The target is the type VI secretion system tube protein TssD from unclassified Sorangiineae.

Target sequence: MSFEFYISIKGKSQKQFKPETKKAGRSEKHIPCIKFFMSSQVPVDANSGEAKGHRQHKPLIVTKEWGAASPQILQAHWTNEVLDEVVIDVVGRDKDGKREIVVEQIKLTDAVITSVERYSSASAKATVDTDVQHLEDIGFRFRKIEVENKEAGTATSDDWLTPGS

Starting minibinder sequence: MSEEEELLEYARKTLPKFLKDKEFRKKAKKIFKGDKGQMFLVLSKLQDGDISKLTKKERKLIFKVMAEYLKKYKKDYEEWKKQ

Here is the predicted structure of the unmutated complex.
């Protein structure tokens, strides 16, 4: 039932971030993620209901297991590295369930990692279960976002620096 | 509030006007030497409202942008200060 998400990250300084999967077709640059959250809003004037101020894209949050790119993510966060590109593939299956397809793609241009929250899950019963999840939530702020529904062939984009264009 | 902090607060409050004025965006882009990523990073920090997190270099860039802005809007800034 859950969608799979893959991200790839290219930093201005660190270049292509290391992959975290050996899956065919994704082993050169892709990082599997298990959760995705995006939110955007425009402040409004309470009296008139009209848009007030410049739109705010809240950080786009992904959740992933710790992996090969984790130190690069921390470095990028600590140094405010501009990421030339972050590409998020939302993957699904074709109608027969046999082939992976990209159903939606989100591309961030000139992004920065504004938060990294690292945590591990452990329970009182974890002693009989060898699976321990080590997770991190990574927040991306960005200048430009492009969203494409690949199945429908529809797309939109927004550039924070050039509103309405 | 210091004179610098006052100007930074005014810059934060007028940021939507900055981004709507095409001629001003062109001048700001020249100040950032065409680096849209750096321009976004600096101006979005200003929007977030934590002026204390701006570095000395970032403040200098904002002050250069504000010097261009105030060529047209100095009277508005002086009135804003009287609040």
């Amino acid at each position: 039932m859950s969608f799979e998400f893959y991200i790839s990250i290219k930093g201005k300084s660190q270049k292509q971030f290391k992959p975290e999967t050996k899956k065919a077709g994704r082993s050169e640059k892709h990082i599997p993620c298990i959760k995705f959250f995006m939110s955007s809003q425009v402040p409004v004037d309470a009296n008139s209901g009209e848009a007030k101020g410049h739109r705010q894209h809240k950080p786009l949050i992904v959740t992933k297991e710790w992996g090969a790119a984790s130190p690069q993510i921390l470095q990028a966060h600590w140094t405010n590295e501009v990421l030339d590109e972050v590409v998020i593939d939302v993957v699904g299956r074709d109608k027969d369930g046999k082939r992976e397809i990209v159903v939606e793609q989100i591309k961030l241009t000139d992004a920065v990692i504004t938060s990294v929250e690292r945590y591990s899950s452990a329970s009182a019963k974890a002693t009989v279960d060898t699976d321990v999840q080590h997770l991190e939530d990574i927040g991306f702020r960005f200048r430009k976002i492009e969203v494409e529904n690949k199945e429908a062939g529809t797309a939109t984009s927004d550039d924070w620096l050039t509103p309405g264009s | 509030m210091s004179e610098e902090e006052e100007l930074l607060e005014y810059a934060r409050k007028t940021l939507p006007k900055f981004l709507k004025d095409k001629e001003f965006r062109k001048k700001a882009k020249k100040i950032f030497k065409g680096d849209k990523g750096q321009m976004f990073l600096v101006l979005s920090k200003l929007q977030d409202g934590d002026i204390s997190k701006l570095t000395k270099k970032e403040r200098k860039l904002i002050f250069k942008v504000m010097a261009e802005y105030l060529k047209k809007y100095k009277k508005d800034y002086e009135e804003w200060k009287k609040q």

All structures and outcomes here are computed predictions; none comes from a measurement.

## Step 1: L19W + F40K

Binder Leu19, in helix 1, lies against target His54, Trp160 and Leu161; Phe40, in helix 3, meets target Arg141, Phe142, Arg143 and Trp160. By the model's reckoning, the variant binds far more weakly than its parent, the starting design. No reliable pose emerges. Lysine plausibly loses aromatic packing and repels the arginines, although Trp19 may contribute.

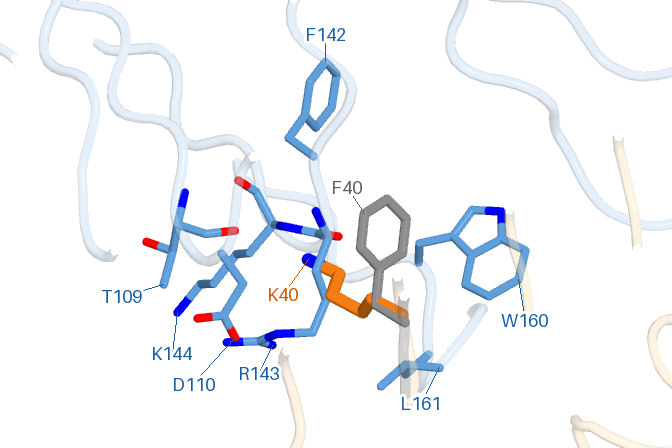
F40K overlaid on the parent's pose near target Arg143 and Trp160, with the old side chain gray, the new orange and target residues blue. The close-ups each come from a single predicted structure, whose polar contacts are dashed; a bond that most other predictions lack is treated as absent in the text.

## Step 2: L19K + G37N

Binder Leu19 packs against target Trp160 and its neighbors, while Gly37, in helix 3, makes a backbone hydrogen bond to target Asp110. The swaps are predicted to be strongly destabilizing for binding. The binder cannot be placed confidently; charge on a largely nonpolar patch is one possible cause.

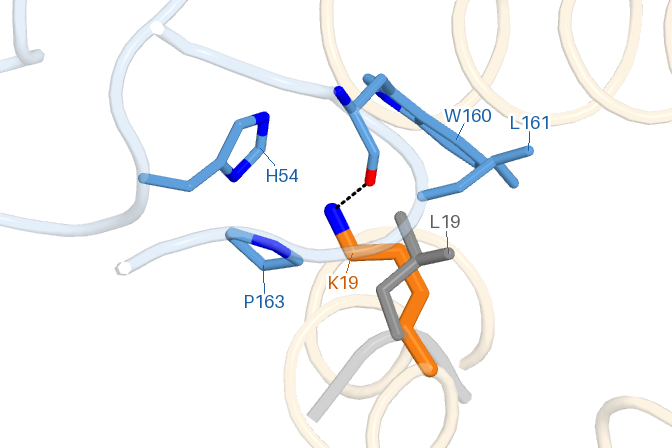
L19K beside target His54, Trp160 and Leu161.

## Step 3: K36I + G37N

Binder Lys36, in helix 3, touches target Leu161 and the like-charged Arg143; Gly37 bonds to target Asp110. In this model, the pair appears to leave the binder much worse at binding. The pose is uncertain. Asn37, shared with step 2, may suit this site poorly, but is not tested alone.

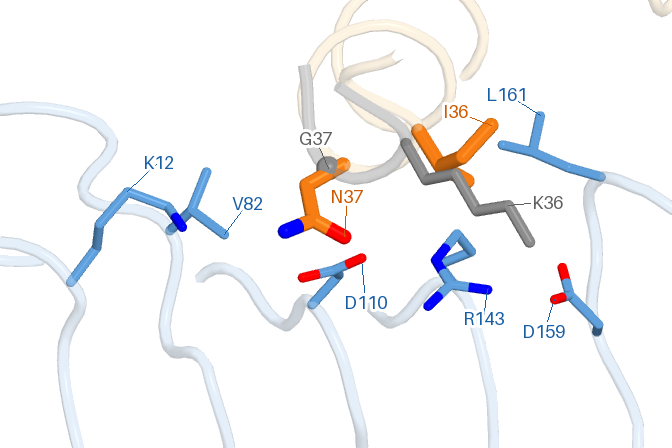
K36I + G37N overlaid on the parent's pose near target Asp110 and Arg143.

## Step 4: K45Y + D50Q

Binder Lys45, in helix 3, grazes target Asn80, and loop residue Asp50 has no lasting contact. The predicted effect is to improve binding, and the variant becomes the parent. Tyr45 packs against target Arg141, Gln50 stays free, and binder Leu41 and Lys53 reach target Asn80. A ring probably suits the arginine better than another positive charge, though either swap could be responsible.

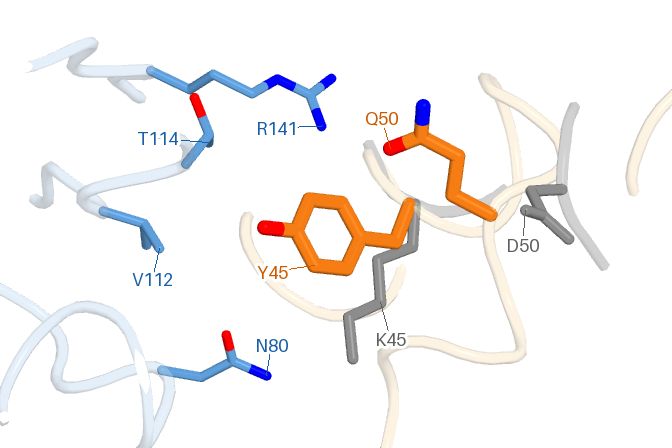
K45Y + D50Q with target Asn80 and Arg141.

## Step 5: K20R + Q47Y

Binder Lys20, in helix 1, skims target Pro163; Gln47, in helix 3, skims target Trp160. Relative to the parent, the swaps seem to favor complex formation in the model, and both are kept. Arg20 remains peripheral, whereas Tyr47 hydrogen-bonds to the target His54 backbone and packs against His54 and Trp160. This aromatic contact is the likelier source of the gain, though it is not isolated.

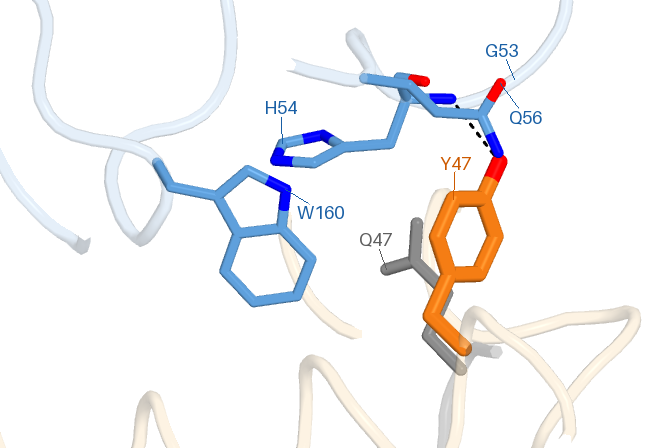
Q47Y beside target His54 and Trp160.

## Step 6: P16Q + Y47N

Binder Pro16, in helix 1, rests on target Gly53 and His54, while Tyr47 bridges target His54 and Trp160. With these swaps, predicted binding becomes neither tighter nor weaker, and the parent stays. Gln16 retains target His54 and Asn47 retains target Trp160, but the tyrosine's hydrogen bond disappears. Either that bond is dispensable here or Gln16 compensates.

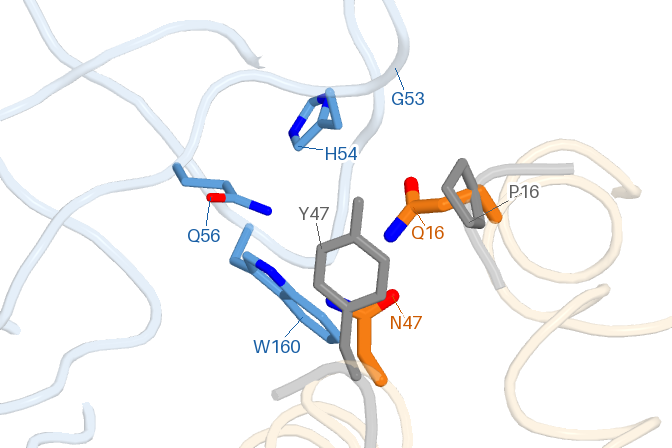
P16Q + Y47N with target Gly53, His54 and Trp160.

## Step 7: K36P + L41Y

In binder helix 3, Lys36 contacts target Arg143 and Leu161, and Leu41 contacts target Asn80 and Val112. The model rates the variant a weaker binder than the parent. Tyr41 gains a hydrogen bond to target Asn80 as binder Lys53 loses its own, and Pro36 releases target Leu161. These losses, or proline's backbone constraint, may outweigh the relief of charge repulsion.

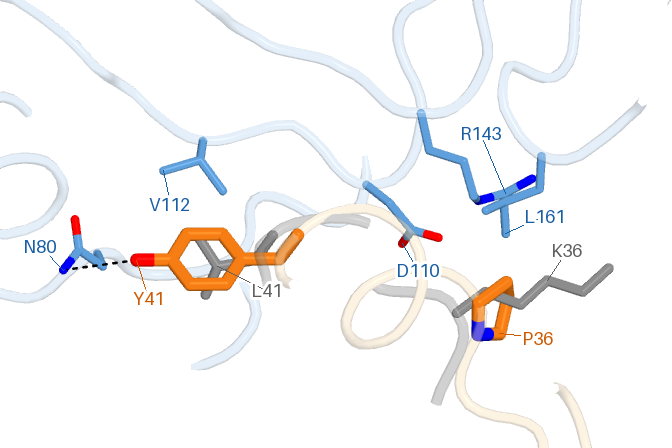
K36P + L41Y with target Asn80, Val112 and Arg143.

## Step 8: G37V + I62V

Binder Gly37 has its backbone bond to target Asp110; Ile62, in helix 4, makes no persistent contact. The computed verdict is stabilizing for binding, and both swaps carry forward. Val37 packs against target Val82 and Asp110, while Val62 stays off the interface. Binder Phe40 gains target Leu161, and Asp48 bonds to target Gln56. Val37 may fill space that glycine leaves empty, although an indirect effect of Val62 remains possible.

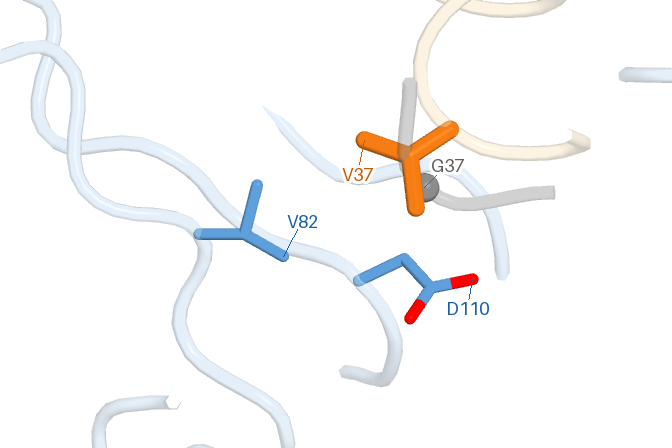
G37V beside target Val82 and Asp110.

## Step 9: S44V + D48E

In binder helix 3, Ser44 hydrogen-bonds to target Arg141 and touches Trp160; Asp48 forms a salt bridge with that arginine and bonds to target Gln56. The modelled variant appears much worse at binding. The salt bridge survives, but the hydrogen bonds from both positions vanish. Valine lacks the hydroxyl, and glutamate may be too long.

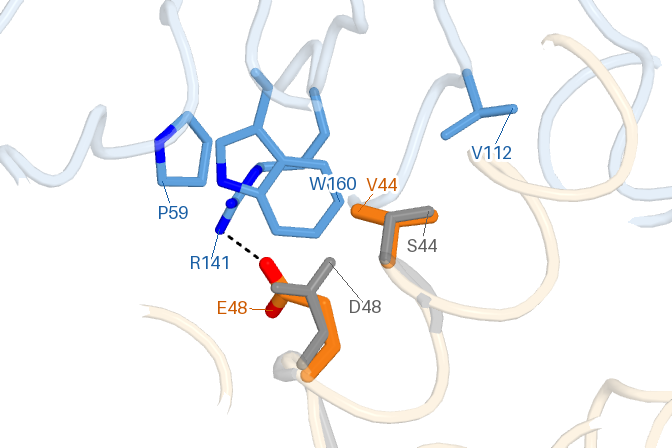
S44V + D48E near target Arg141 and Trp160, with the parent overlaid on the new pose.

## Step 10: P16L + Y47F

Binder Pro16 meets target Gly53 and His54; Tyr47 contacts target His54, Gln56 and Trp160. The computed effect is to reduce binding sharply. Leu16 moves to target Gln56, and Phe47, lacking the hydroxyl, lies against target Arg141 and Trp160. Both leave His54, suggesting a poorer hold on that target loop.

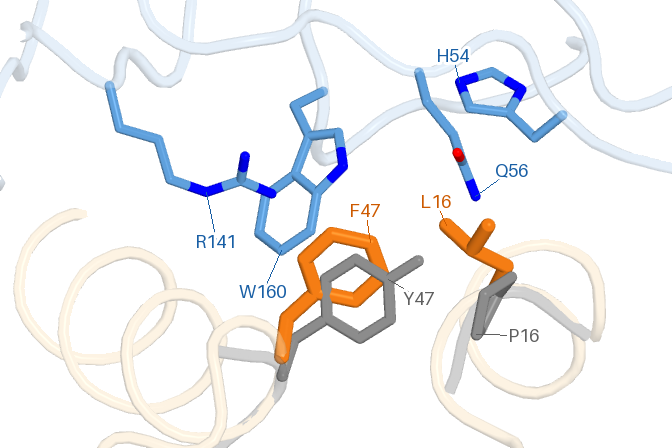
P16L + Y47F near target His54 and Gln56, with the parent overlaid on the new pose.

## Step 11: F40V + S44N

Binder Phe40 spans target Arg141 through Arg143, Trp160 and Leu161, and Ser44 bonds to target Arg141. The swaps are predicted to strongly disfavor complex formation. Asn44 hydrogen-bonds to target Gln56 and Arg141, but Val40 reaches only target Arg143 and Leu161. The polar contacts apparently cannot replace the ring's broad packing.

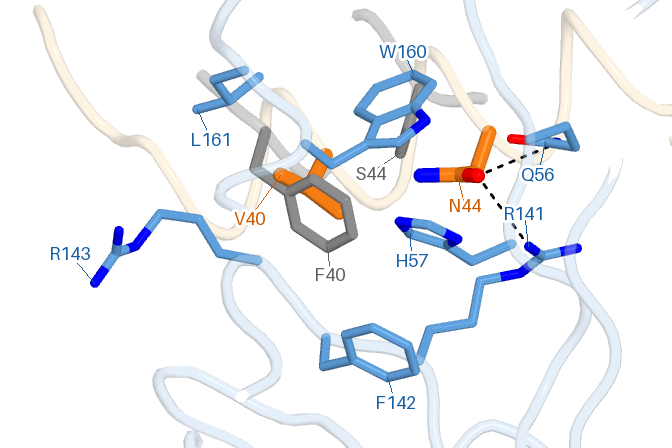
F40V + S44N with target Gln56, Arg141 and Arg143.

## Step 12: L15R + F40M

Binder Leu15, in helix 1, brushes target Trp160, while Phe40 links that residue to the target's Arg141 strand. Once both are swapped, predicted binding becomes far weaker. Arg15 makes only glancing contacts, Met40 keeps just target Arg141 and Phe142, and binder Ser44 and Tyr47 lose hydrogen bonds. A flexible chain may substitute poorly for the flat ring.

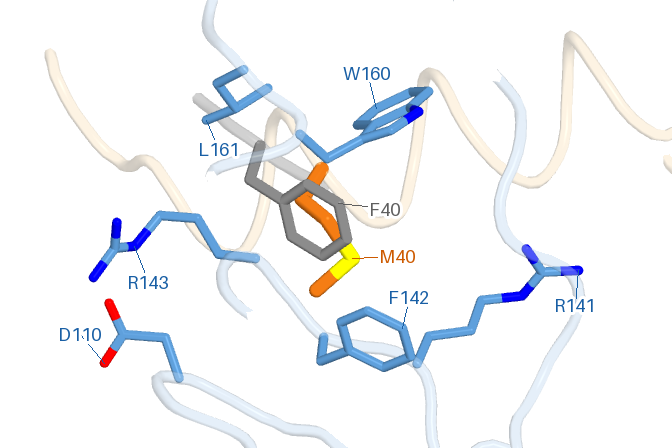
F40M with target Arg141, Phe142 and Trp160.

## Step 13: F40L + D48E

Binder Phe40 and Asp48 both engage target Arg141, through packing and charge respectively. By the model's reckoning, this variant is a far weaker binder. With no dependable pose, contacts cannot explain the result, but both positions also feature in earlier losses.

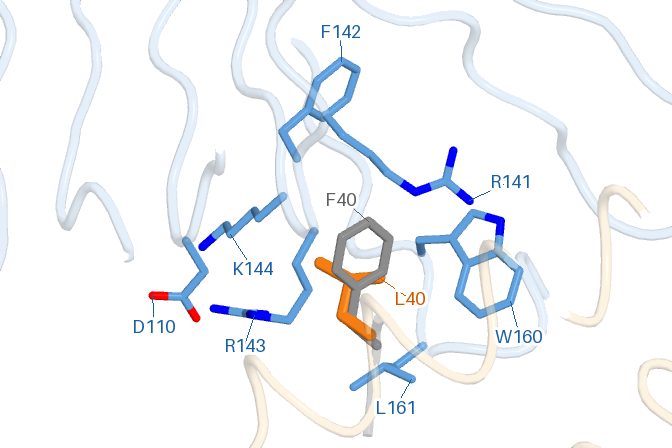
F40L overlaid on the parent's pose near target Phe142 and Trp160.

## Step 14: Y47L + D48S

Binder Tyr47 bonds to the target His54 backbone, and Asp48 to target Gln56 and Arg141. The change is computed to be strongly destabilizing for binding. Leu47 keeps only target Trp160, and Ser48 hardly reaches target Arg141. Losing the salt bridge and hydrogen bonds together is a likely cause.

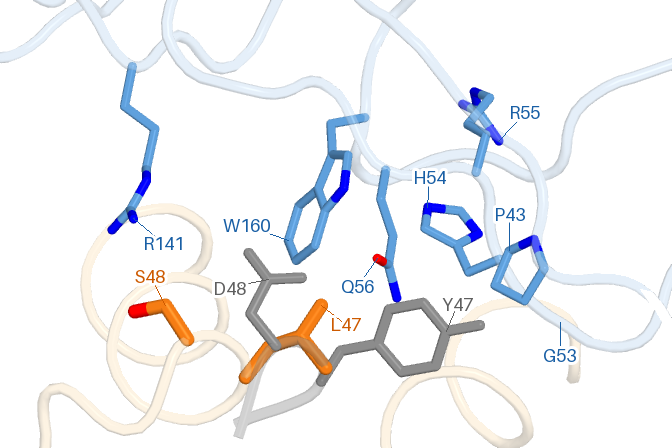
Y47L + D48S with target His54, Gln56 and Arg141.

## Step 15: L19G + Y47K

Binder Leu19 and Tyr47 both cover target His54 and Trp160. In this model, replacing them appears to leave the binder much worse at binding. Gly19 loses contact, Lys47 only grazes target Gln56 and Trp160, and binder Pro16 leaves the target loop. The aromatic patch probably loses too much cover, and glycine may also loosen helix 1.

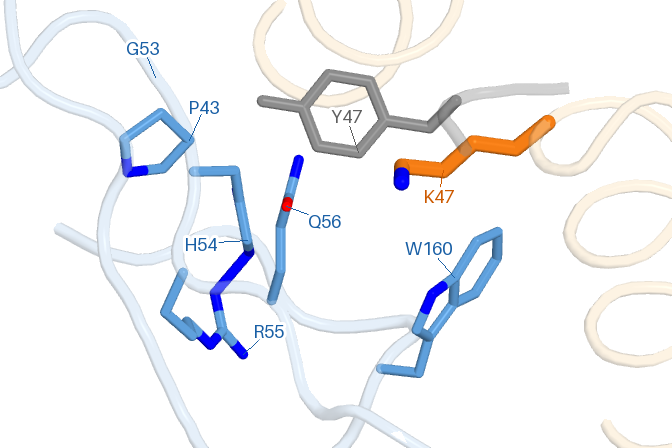
Y47K with target His54, Gln56 and Trp160.

## Step 16: Y47N + D48N

Binder Tyr47 contacts target His54, Gln56 and Trp160, and Asp48 pairs with target Arg141. The expected effect is a large reduction in binding. Asn47 retains target Trp160, while neutral Asn48 forms no salt bridge. Because Y47N is tolerated in step 6, the lost charge is the likelier cause, though the backgrounds differ.

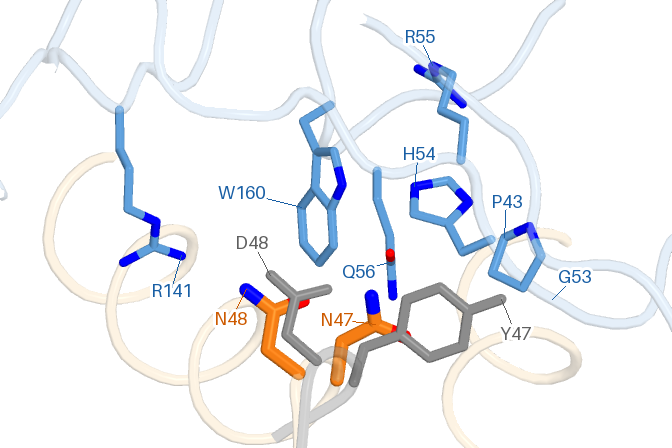
Y47N + D48N with target Gln56, Arg141 and Trp160.

## Step 17: L19M + Y45F

Binder Leu19 sits against target His54 and Trp160, and Tyr45 against target Arg141. Relative to the parent, the modelled swaps seem to strongly disfavor complex formation. Met19 keeps both contacts and adds target Leu161, but Phe45 leaves the arginine, and binder Ser44 and Asp48 lose hydrogen bonds. The tyrosine hydroxyl may help organize this region, though the contacts do not show how.

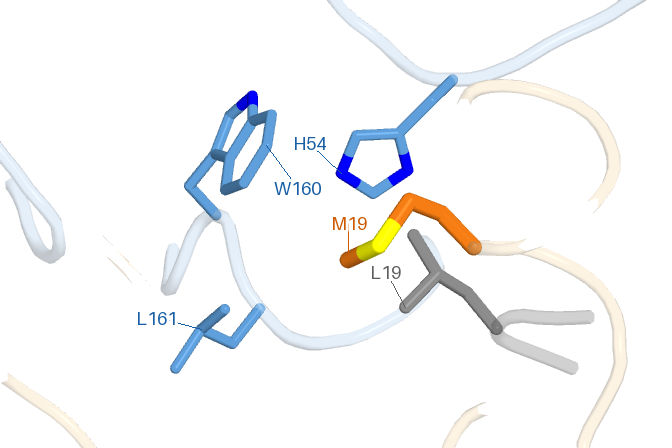
L19M beside target His54, Trp160 and Leu161.

## Step 18: S44M + Y45M

Binder Ser44 hydrogen-bonds to target Arg141, and Tyr45 lies against it. Once the methionines are introduced, predicted binding becomes much weaker. Met44 touches target Arg141 and Trp160 without hydrogen bonds, Met45 meets target Asn80, and the binder shifts. Extra bulk at position 44 may displace helix 3.

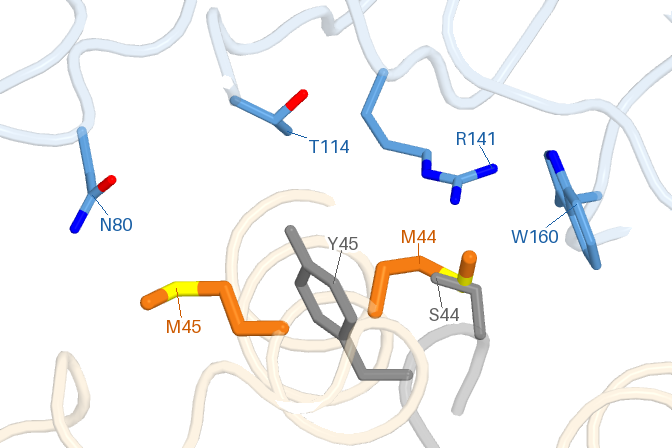
S44M + Y45M with target Asn80, Arg141 and Trp160.

## Final design

The best design is the step 8 variant, carrying K20R + G37V + K45Y + Q47Y + D50Q + I62V. It is predicted to bind far better than the start, with a confidently modelled interface.

Final sequence: MSEEEELLEYARKTLPKFLRDKEFRKKAKKIFKGDKVQMFLVLSYLYDGQISKLTKKERKLVFKVMAEYLKKYKKDYEEWKKQ

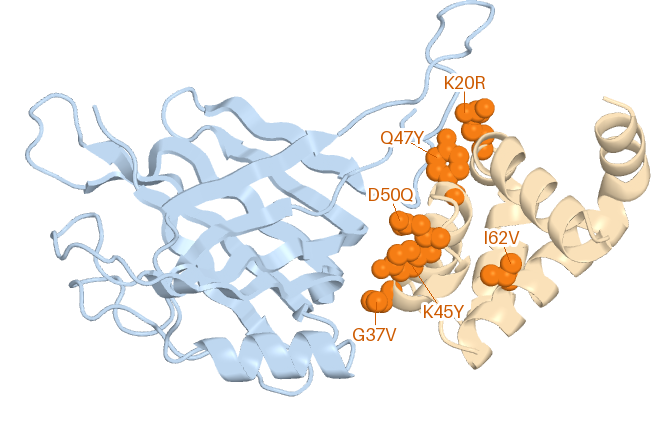
The final complex, with the target pale blue, the binder pale orange and side chains that differ from the start as orange spheres.

## What the predictions favor

The predictions favor a binder whose helix 3 covers target Trp160 and the Arg141 to Arg143 strand, supported by Leu19 from helix 1. Since all swaps come in pairs, preferences at single positions are inferences.

On the binder, they favor a broad aromatic ring at Phe40, a small hydrogen-bonding side chain at Ser44 and a short acidic one at Asp48, all engaging target Arg141. The gains come with added packing around this core: Tyr45 against that arginine, Val37 against target Val82 and Asp110, and Tyr47 against target His54 and Trp160, although Asn47 is tolerated alongside Gln16.

Changes to avoid in the binder are those accompanying large predicted losses: removing the ring at 40, enlarging 44, neutralizing or lengthening 48, placing asparagine at 37, and replacing Leu19 or Tyr45, even with similar residues.